Mutations in a minibinder directed at transcription elongation factor Spt5

Target, Spt5: MPESKFFIIRTTGGQEHTVARLIENRIAIKNIGILSVLVLDNMKGYIIIEAMDGNALIEALSGLKHVRGQLKGEMDFKDIEGMLIKKPAVSELAVDDVVEIIGGPFKGMKARITRVDYDKQEARVVLLDAQYQLPVTIDTNYLKLLQKASQQQKAE

Starting binder: MSKKEKLKKYKKIKKELIELVKKLTEEEAEELAKKYPLKYSPGGMKYVYLQSIFNPGIYMVPSIRMLKEYLKKAKKFIKELEEK

Predicted starting complex, target first:
């Protein structure tokens, strides 16, 4: 049984979702040999297309704006899997992780995450260095992961 | 069926699948993907679409074939969860 193949397509920066939606419109109404299109936040200027073969890829991309080329060669899923697991900083943050605040009025304080809003890139945290367990909502760009919840040491 | 009607049907199936999957926990969605793998996609790829529903850092456009296959498998999985 044939497996699908993965291709990297270069796009105009900031147009990755636009190209993906244009391809969606084509594959929604015609049975082209495209199985999926991936856009990853951490892979700007590129999209990944899962296709049965190169002819399906050519048909899906023909005449589309913002397509700048195709990287040579196919990718194995293992290469794509690594991009999914290792890249997004906000996706590394989870409830009960210990973080350091690196900006704003709470800079330098340690906190425990109580909630993550991946869409807004915000986290609700409880400050660990304060006398009170003060809840604060902070942009995840100002948080640095110190310790995963699975790696936390028990209180002695 | 017109192009407009085909696109409307695609969007309806996609919406139905997303609504069903959002009733699951992320752990249950992972189990769904592992238990009922997609026919044509390699291993972990069958998981990625379901993961993209929970993780905005991953945007994935599925084929109509993938949507129909997942919808069938999601309905079967949910029925099994409701049975003890």
């Amino acid at each position: 049984m044939p497996e699908s193949k993965f291709f990297i397509i270069r796009t105009t920066g900031g147009q990755e979702h636009t190209v993906a939606r244009l391809i969606e419109n084509r594959i929604a109404i015609k049975n082209i040999g495209i199985l999926s299109v991936l856009v990853l936040d951490n892979m700007k200027g590129y999209i990944i297309i899962e296709a049965m073969d190169g002819n399906a890829l050519i048909e899906a991309l023909s005449g589309l704006k913002h397509v700048r080329g195709q990287l040579k060669g196919e990718m194995d899923f293992k290469d794509i899997e690594g991009m999914l697991i290792k890249k997004p900083a906000v996706s590394e943050l989870a409830v009960d992780d210990v973080v350091e605040i690196i900006g704003g009025p709470f800079k330098g304080m340690k906190a425990r995450i109580t909630r993550v809003d991946y869409d807004k890139q915000e986290a609700r945290v409880v400050l660990l260095d304060a006398q009170y367990q003060l809840p604060v909502t902070i942009d995840t760009n100002y948080l640095k992961l110190l310790q995963k919840a699975s790696q936390q040491q028990k209180a002695e | 069926m017109s192009k407009k009607e085909k696109l409307k049907k695609y969007k309806k199936i996609k919406k139905e699948l997303i609504e069903l999957v959002k009733k699951l926990t992320e752990e249950e969605a992972e189990e769904l993907a592992k238990k009922y793998p997609l026919k044509y996609s390699p291993g972990g790829m069958k998981y990625v679409y379901l993961q993209s529903i929970f993780n905005p850092g991953i945007y994935m456009v599925p084929s109509i074939r993938m949507l129909k296959e997942y919808l069938k498998k999601a309905k079967k999985f949910i029925k099994e969860l409701e049975e003890k």

All structures and binding outcomes described here were predicted by computation, and none was measured in an assay.

(1) The p.Gly57Asp variant showed essentially unchanged predicted binding, and the starting binder remained the incumbent. In a binder loop, Gly57 had formed a backbone hydrogen bond with target Asp41. Aspartate lost this bond and brought two negative charges together, apparently at little cost.

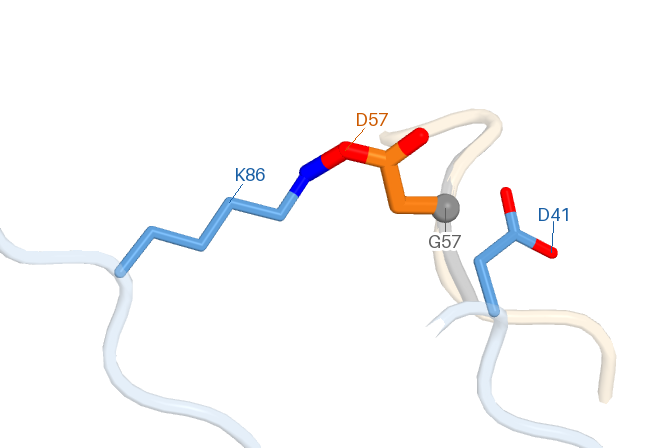
Binder p.Gly57Asp, with the old side chain in gray, the new one in orange, and target Asp41 and Lys86 in blue. Here and below, any dashes link polar atoms that lie close in one sampled model; the description keeps to bonds found in a majority of the models.

(2) Together, p.Lys46Gln, p.Tyr59Phe and p.Ile64Phe strengthened predicted binding and were carried forward. On the binder strand, Phe59 kept tyrosine's backbone bond to target Val39 and its packing against target His17, Ala20 and Val39, while adding target Arg21. Removing the hydroxyl may have helped the ring settle there, although no mutation was tested alone. Binder position 46 made no lasting contact, and Phe64 only grazed the target.

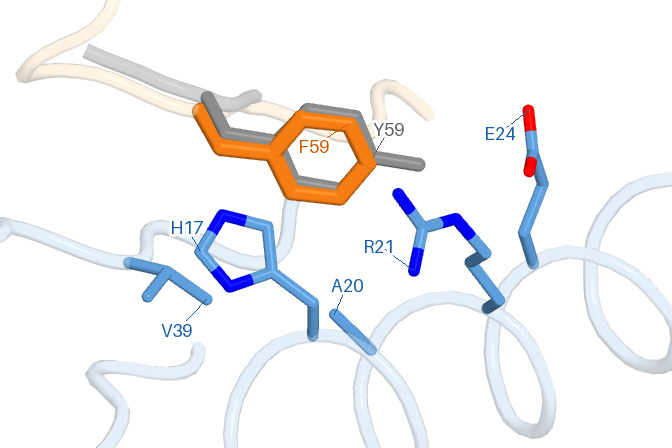
Binder p.Tyr59Phe with target His17, Ala20, Arg21, Glu24 and Val39.

(3) There was reason to expect that p.Pro42Ser, p.Val48Ala and p.Phe59Tyr made binding much weaker. The smaller side chains gave up the packing of binder Pro42 against target Phe6 and Phe77, and of binder Val48 against target Phe77 and Leu84, probably leaving this hydrophobic surface poorly covered. Binder Tyr59 lost target Arg21, and binder Tyr40 lost its backbone bonds to target Ser4.

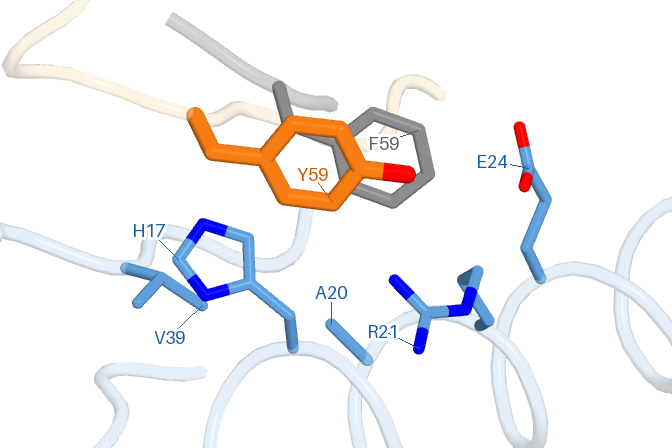
Binder p.Phe59Tyr with target His17, Ala20, Arg21, Glu24 and Val39.

(4) The p.Gly57Asp variant, remade on the current incumbent, showed about the same predicted binding and was not kept. This time binder Asp57 preserved the backbone bond to target Asp41 and packed against it, perhaps offsetting the repulsion between their charges.

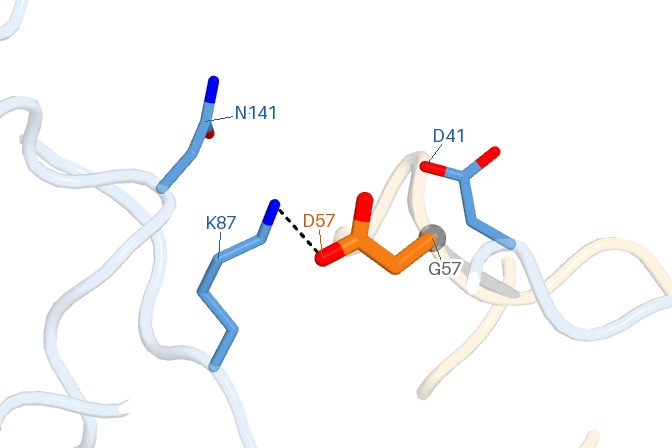
Binder p.Gly57Asp with target Asp41, Lys87 and Asn141, the old binder overlaid on the new pose.

(5) Combining p.Lys3Leu, p.Ser41Met and p.Gly57Ile greatly weakened predicted binding. The original residues had, respectively, packed against target Ile29, hydrogen-bonded to target Glu50 and paired with the backbone of target Asp41. Methionine lacks serine's hydroxyl, and isoleucine restricts a loop more than glycine does, but no reliable pose emerged to test either explanation.

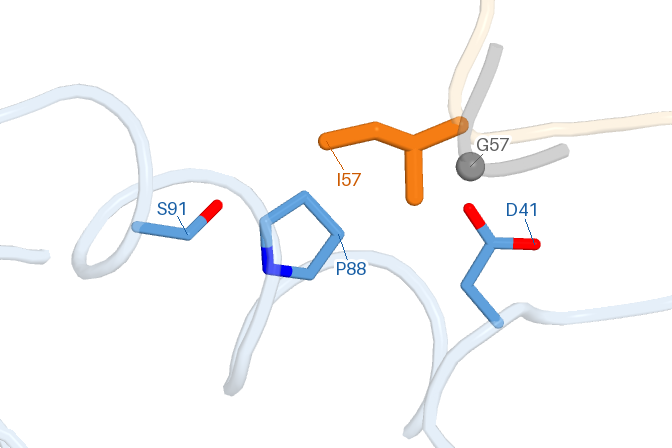
Binder p.Gly57Ile with target Asp41, Pro88 and Ser91.

(6) The mutations p.Gly44Leu, p.Phe59Ile and p.Phe64Tyr were expected to make binding weaker. Binder Ile59 kept its backbone bond but packed only against target His17, suggesting that a branched side chain could not replace the broad ring. Binder Tyr64 remained marginal. Binder Leu44 reached target Phe77, but binder Pro42, Val48 and Ile58 each lost some hydrophobic packing.

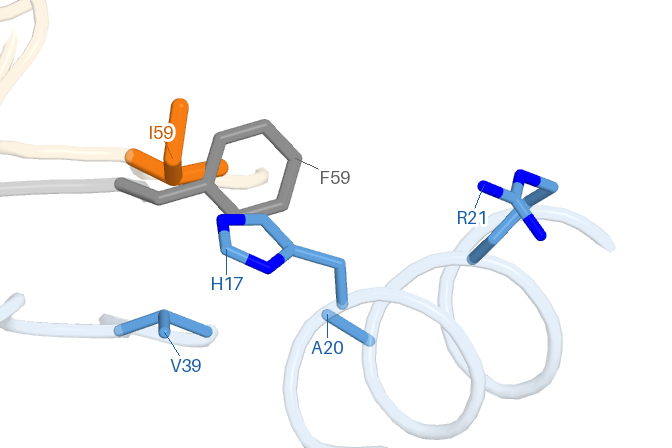
Binder p.Phe59Ile with target His17, Ala20, Arg21 and Val39.

(7) The variant with p.Lys6Met, p.Ile58Ala and p.Ser63Leu showed sharply reduced predicted binding. On the binder strand, Ala58 seemed too short to replace isoleucine against target Leu40 and Leu84. Binder Leu63 lost serine's backbone bond to target Leu35, and binder Met6 only brushed target Ile29, where lysine had packed. Loosening at both ends of the strand may have contributed.

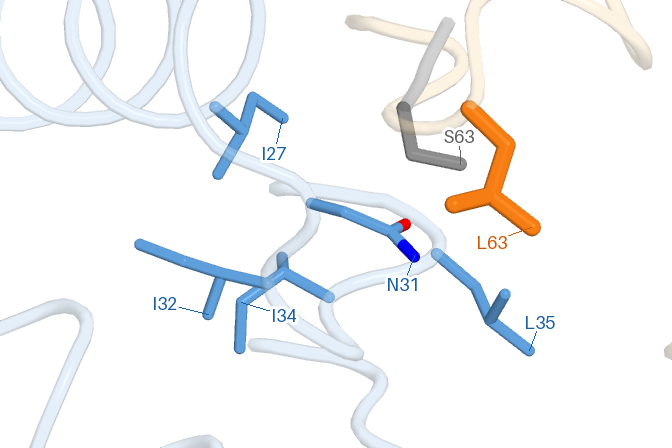
Binder p.Ser63Leu with target Ile27, Asn31, Ile32, Ile34 and Leu35.

(8) Introducing p.Tyr10Glu, p.Phe59Arg and p.Arg65Tyr greatly weakened modelled binding. In the binder's first helix, Tyr10 had packed against and hydrogen-bonded to target Glu24. Glutamate set a probably repulsive charge there, and the salt bridge from binder Lys14 to target Glu24 also disappeared. Binder Arg59 retained only target His17 among the ring's packing partners, while binder Tyr65 made no persistent contact.

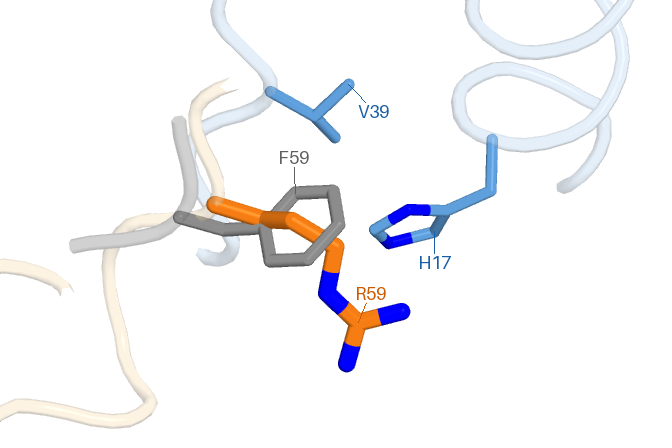
Binder p.Phe59Arg with target His17 and Val39, the old binder overlaid on the new pose.

(9) There was reason to expect that p.Leu50Phe made binding stronger, and this variant became the incumbent. Neither residue at this site in the binder's third helix contacted the target steadily, so direct contacts did not explain the gain. Binder Tyr40 newly packed against target Leu35, possibly reflecting an adjustment within the binder.

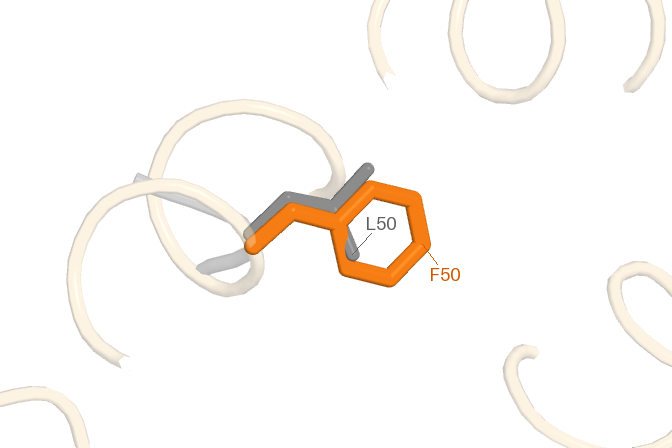
Binder p.Leu50Phe, with no target residue close enough to draw.

(10) The variant with p.Ser41Met, p.Pro42Leu and p.Met66Ile showed greatly reduced predicted binding. Binder Met41 packed against target Glu50 without serine's hydrogen bond, and binder Leu42 kept target Phe77 but lost target Phe6. Backbone pairing between binder Tyr40 and target Ser4 also lapsed, suggesting that serine and the rigid proline had helped position this loop. Binder Ile66, like methionine, packed against target Leu35.

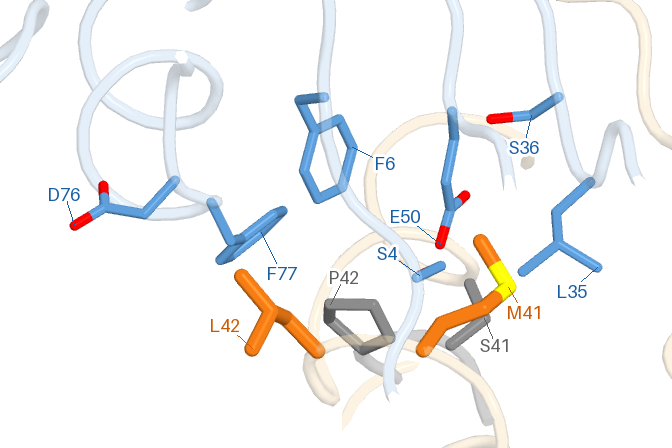
Binder p.Pro42Leu and p.Ser41Met with target Ser4, Phe6, Glu50 and Phe77.

(11) Jointly, p.Lys11Glu, p.Leu38Pro and p.Asn55Asp strengthened predicted binding and were carried forward. Binder loop positions 38 and 55 had no stable target contact before or after, and binder Glu11 brought a like charge near target Glu24. The benefit may have been indirect: binder Ser63 gained packing against target Ile27, while binder Phe64 gained a backbone bond to that residue and packing against target Ala28.

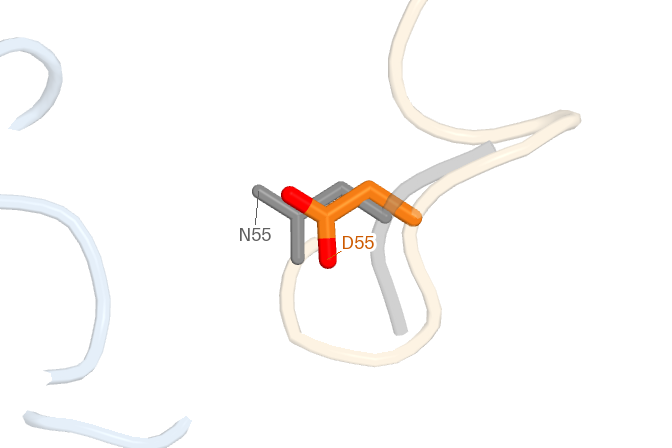
Binder p.Asn55Asp, with no target residue close enough to draw.

(12) The mutations p.Lys3Gly, p.Lys6Gly and p.Val48Leu were expected to make binding neither appreciably stronger nor weaker, and the incumbent stood. The glycines gave up the lysines' packing against target Ile29 and a hydrogen bond to its backbone. The longer binder Leu48 packed against target Leu38 and Leu84, which valine had only skimmed, so losses and gains may have cancelled.

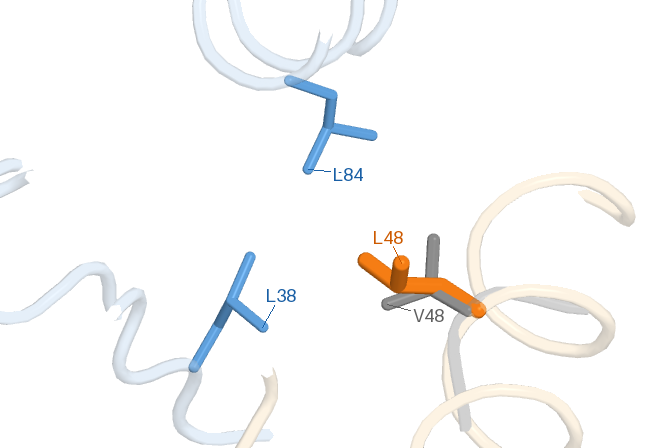
Binder p.Val48Leu with target Leu38 and Leu84.

(13) The variant with p.Tyr40Leu, p.Val61Arg and p.Arg65Leu showed far weaker predicted binding. Binder Tyr40 had packed against target Pro2 and Met52, and binder Val61 against target Glu24 and Val37, whereas binder Arg65 had been peripheral. A long, charged arginine may have fitted poorly in valine's place, but the pose was too uncertain to establish new contacts.

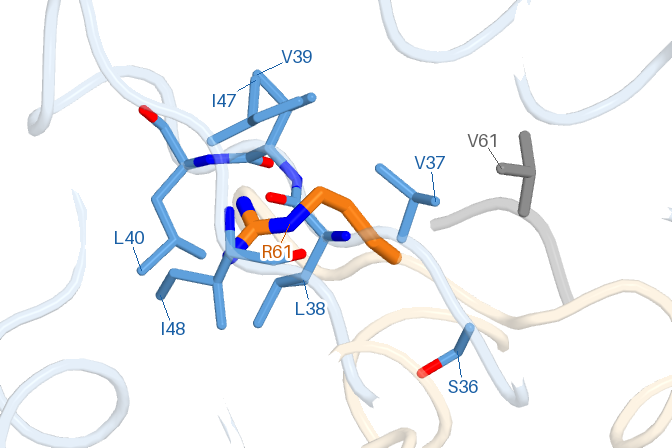
Binder p.Val61Arg, overlaid on the earlier design's pose, with target Ser36, Val37, Leu38, Val39 and Leu40.

(14) Together, p.Gly44Ile, p.Val48Ile and p.Gly57Asn weakened computed binding. Binder Asn57 kept the backbone bond to target Asp41 and added packing there, binder Ile48 packed against target Leu84, and binder Ile44 found no steady partner. Losses elsewhere probably outweighed these gains, as binder Met45 left target Phe77 and binder Phe64 lost its hold on target Ile27 and Ala28.

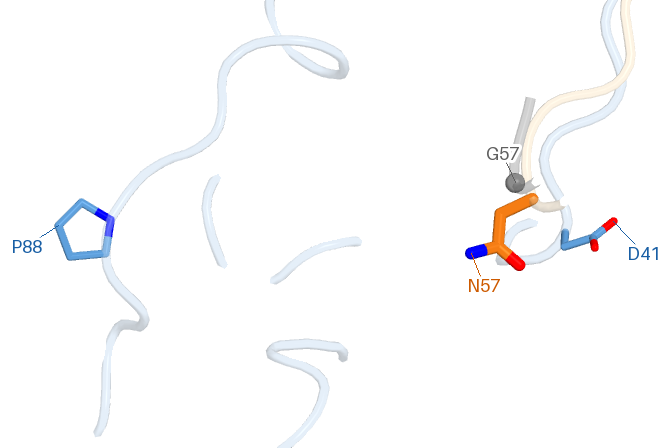
Binder p.Gly57Asn with target Asp41 and Pro88.

(15) There was reason to expect that p.Val61Met made binding weaker. Methionine preserved valine's contacts with target Glu24 and Val37 and added target Ala20. However, target Glu24 lost its hydrogen bond and packing with binder Tyr10 and its salt bridge with binder Lys14. The longer side chain apparently gained its contact at the expense of this polar network.

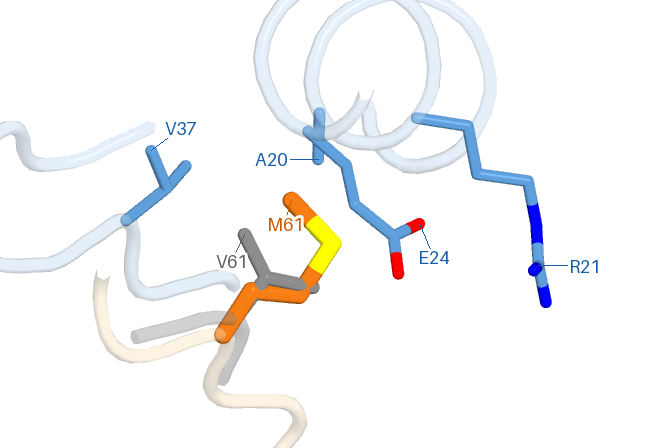
Binder p.Val61Met with target Ala20, Arg21, Glu24 and Val37.

(16) The variant with p.Pro42Val, p.Gly57Tyr and p.Pro62Val showed severely reduced predicted binding. Binder Pro42 had rested against target Phe6 and Phe77, binder Gly57 had bonded to target Asp41, and binder Pro62 had made only glancing contacts. Replacing two prolines and a glycine could have altered the backbone's shape, but without a dependable pose the cause remained unresolved.

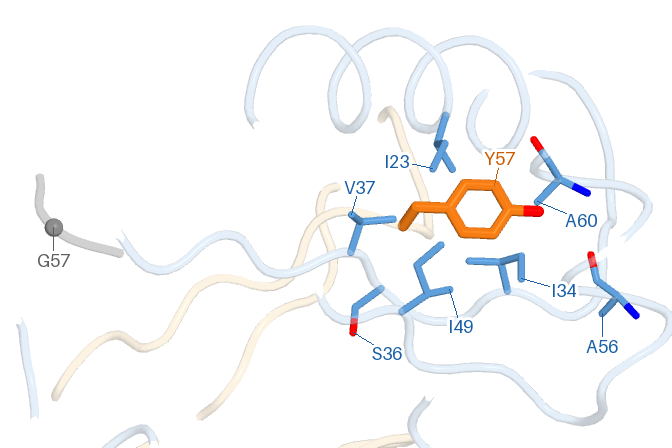
Binder p.Gly57Tyr, overlaid on the earlier design's pose, with target Ile23, Ile34, Ser36, Val37 and Ile49.

(17) Combining p.Lys6Ile, p.Gly57Arg and p.Ile58Trp greatly weakened predicted binding. Despite its complementary charge, binder Arg57 scarcely met target Asp41 and lost the backbone bond. Binder Trp58 packed against target Leu84 instead of Leu40, and binder Ile6 lost lysine's hydrogen bond and packing with target Ile29. The pose shifted, perhaps to accommodate the bulky tryptophan, and binder Ser63 and Phe64 lost contacts with target Ile27.

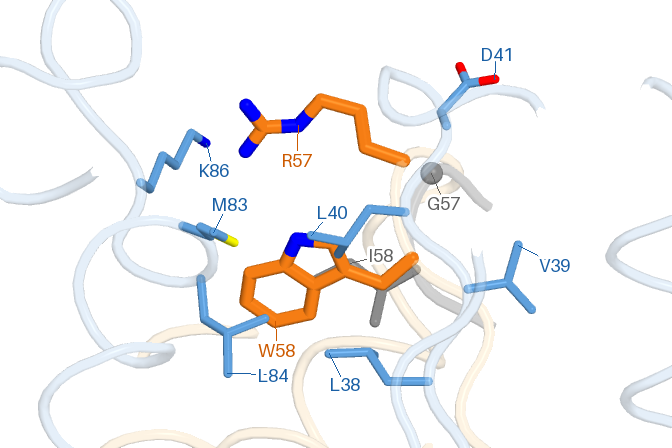
Binder p.Gly57Arg and p.Ile58Trp with target Leu38, Val39, Leu40, Asp41 and Leu84.

The best design was variant 11, predicted to bind far better than the starting binder. It carried p.Lys11Glu, p.Leu38Pro, p.Lys46Gln, p.Leu50Phe, p.Asn55Asp, p.Tyr59Phe and p.Ile64Phe, and its interface was modelled with confidence.

Final binder: MSKKEKLKKYEKIKKELIELVKKLTEEEAEELAKKYPPKYSPGGMQYVYFQSIFDPGIFMVPSFRMLKEYLKKAKKFIKELEEK

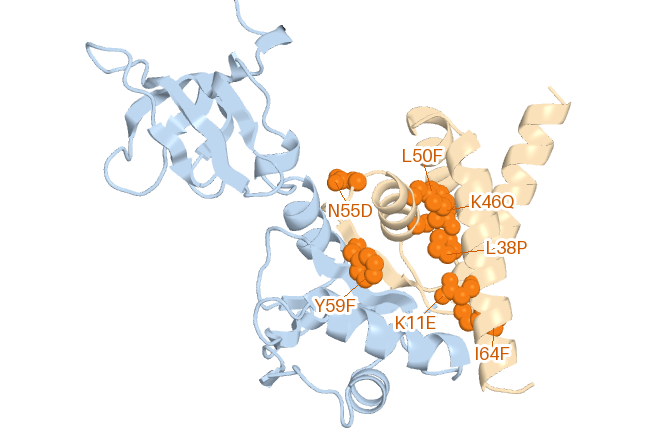
The final complex, with the target in pale blue, the binder in pale orange and side chains differing from the start as orange spheres.

Overall, the predictions favored a binder whose residues 57, 59, 61 and 63 paired through the backbone with target Asp41, Val39, Val37 and Leu35. The preferred binder side chains were a medium-sized hydrophobic one at 58, an aromatic ring at 59 and a compact valine at 61. The predictions also favored the binder's Tyr40–Ser41–Pro42 loop, which bonded to target Ser4 and Glu50 and, with binder Met45, covered target Phe6 and Phe77. Target Glu24 was best served by a hydrogen-bond donor at binder position 10 and a positive charge at 14. Binder Phe50 helped without steady target contact.

The predictions disfavored methionine at binder position 61 and, on the less direct evidence of combined mutations, replacing binder Ser41 or Pro42, markedly shrinking or enlarging Ile58, removing the ring at 59 or placing an acid at 10. Aspartate was tolerated at binder position 57, but no substitution there improved predicted binding over glycine.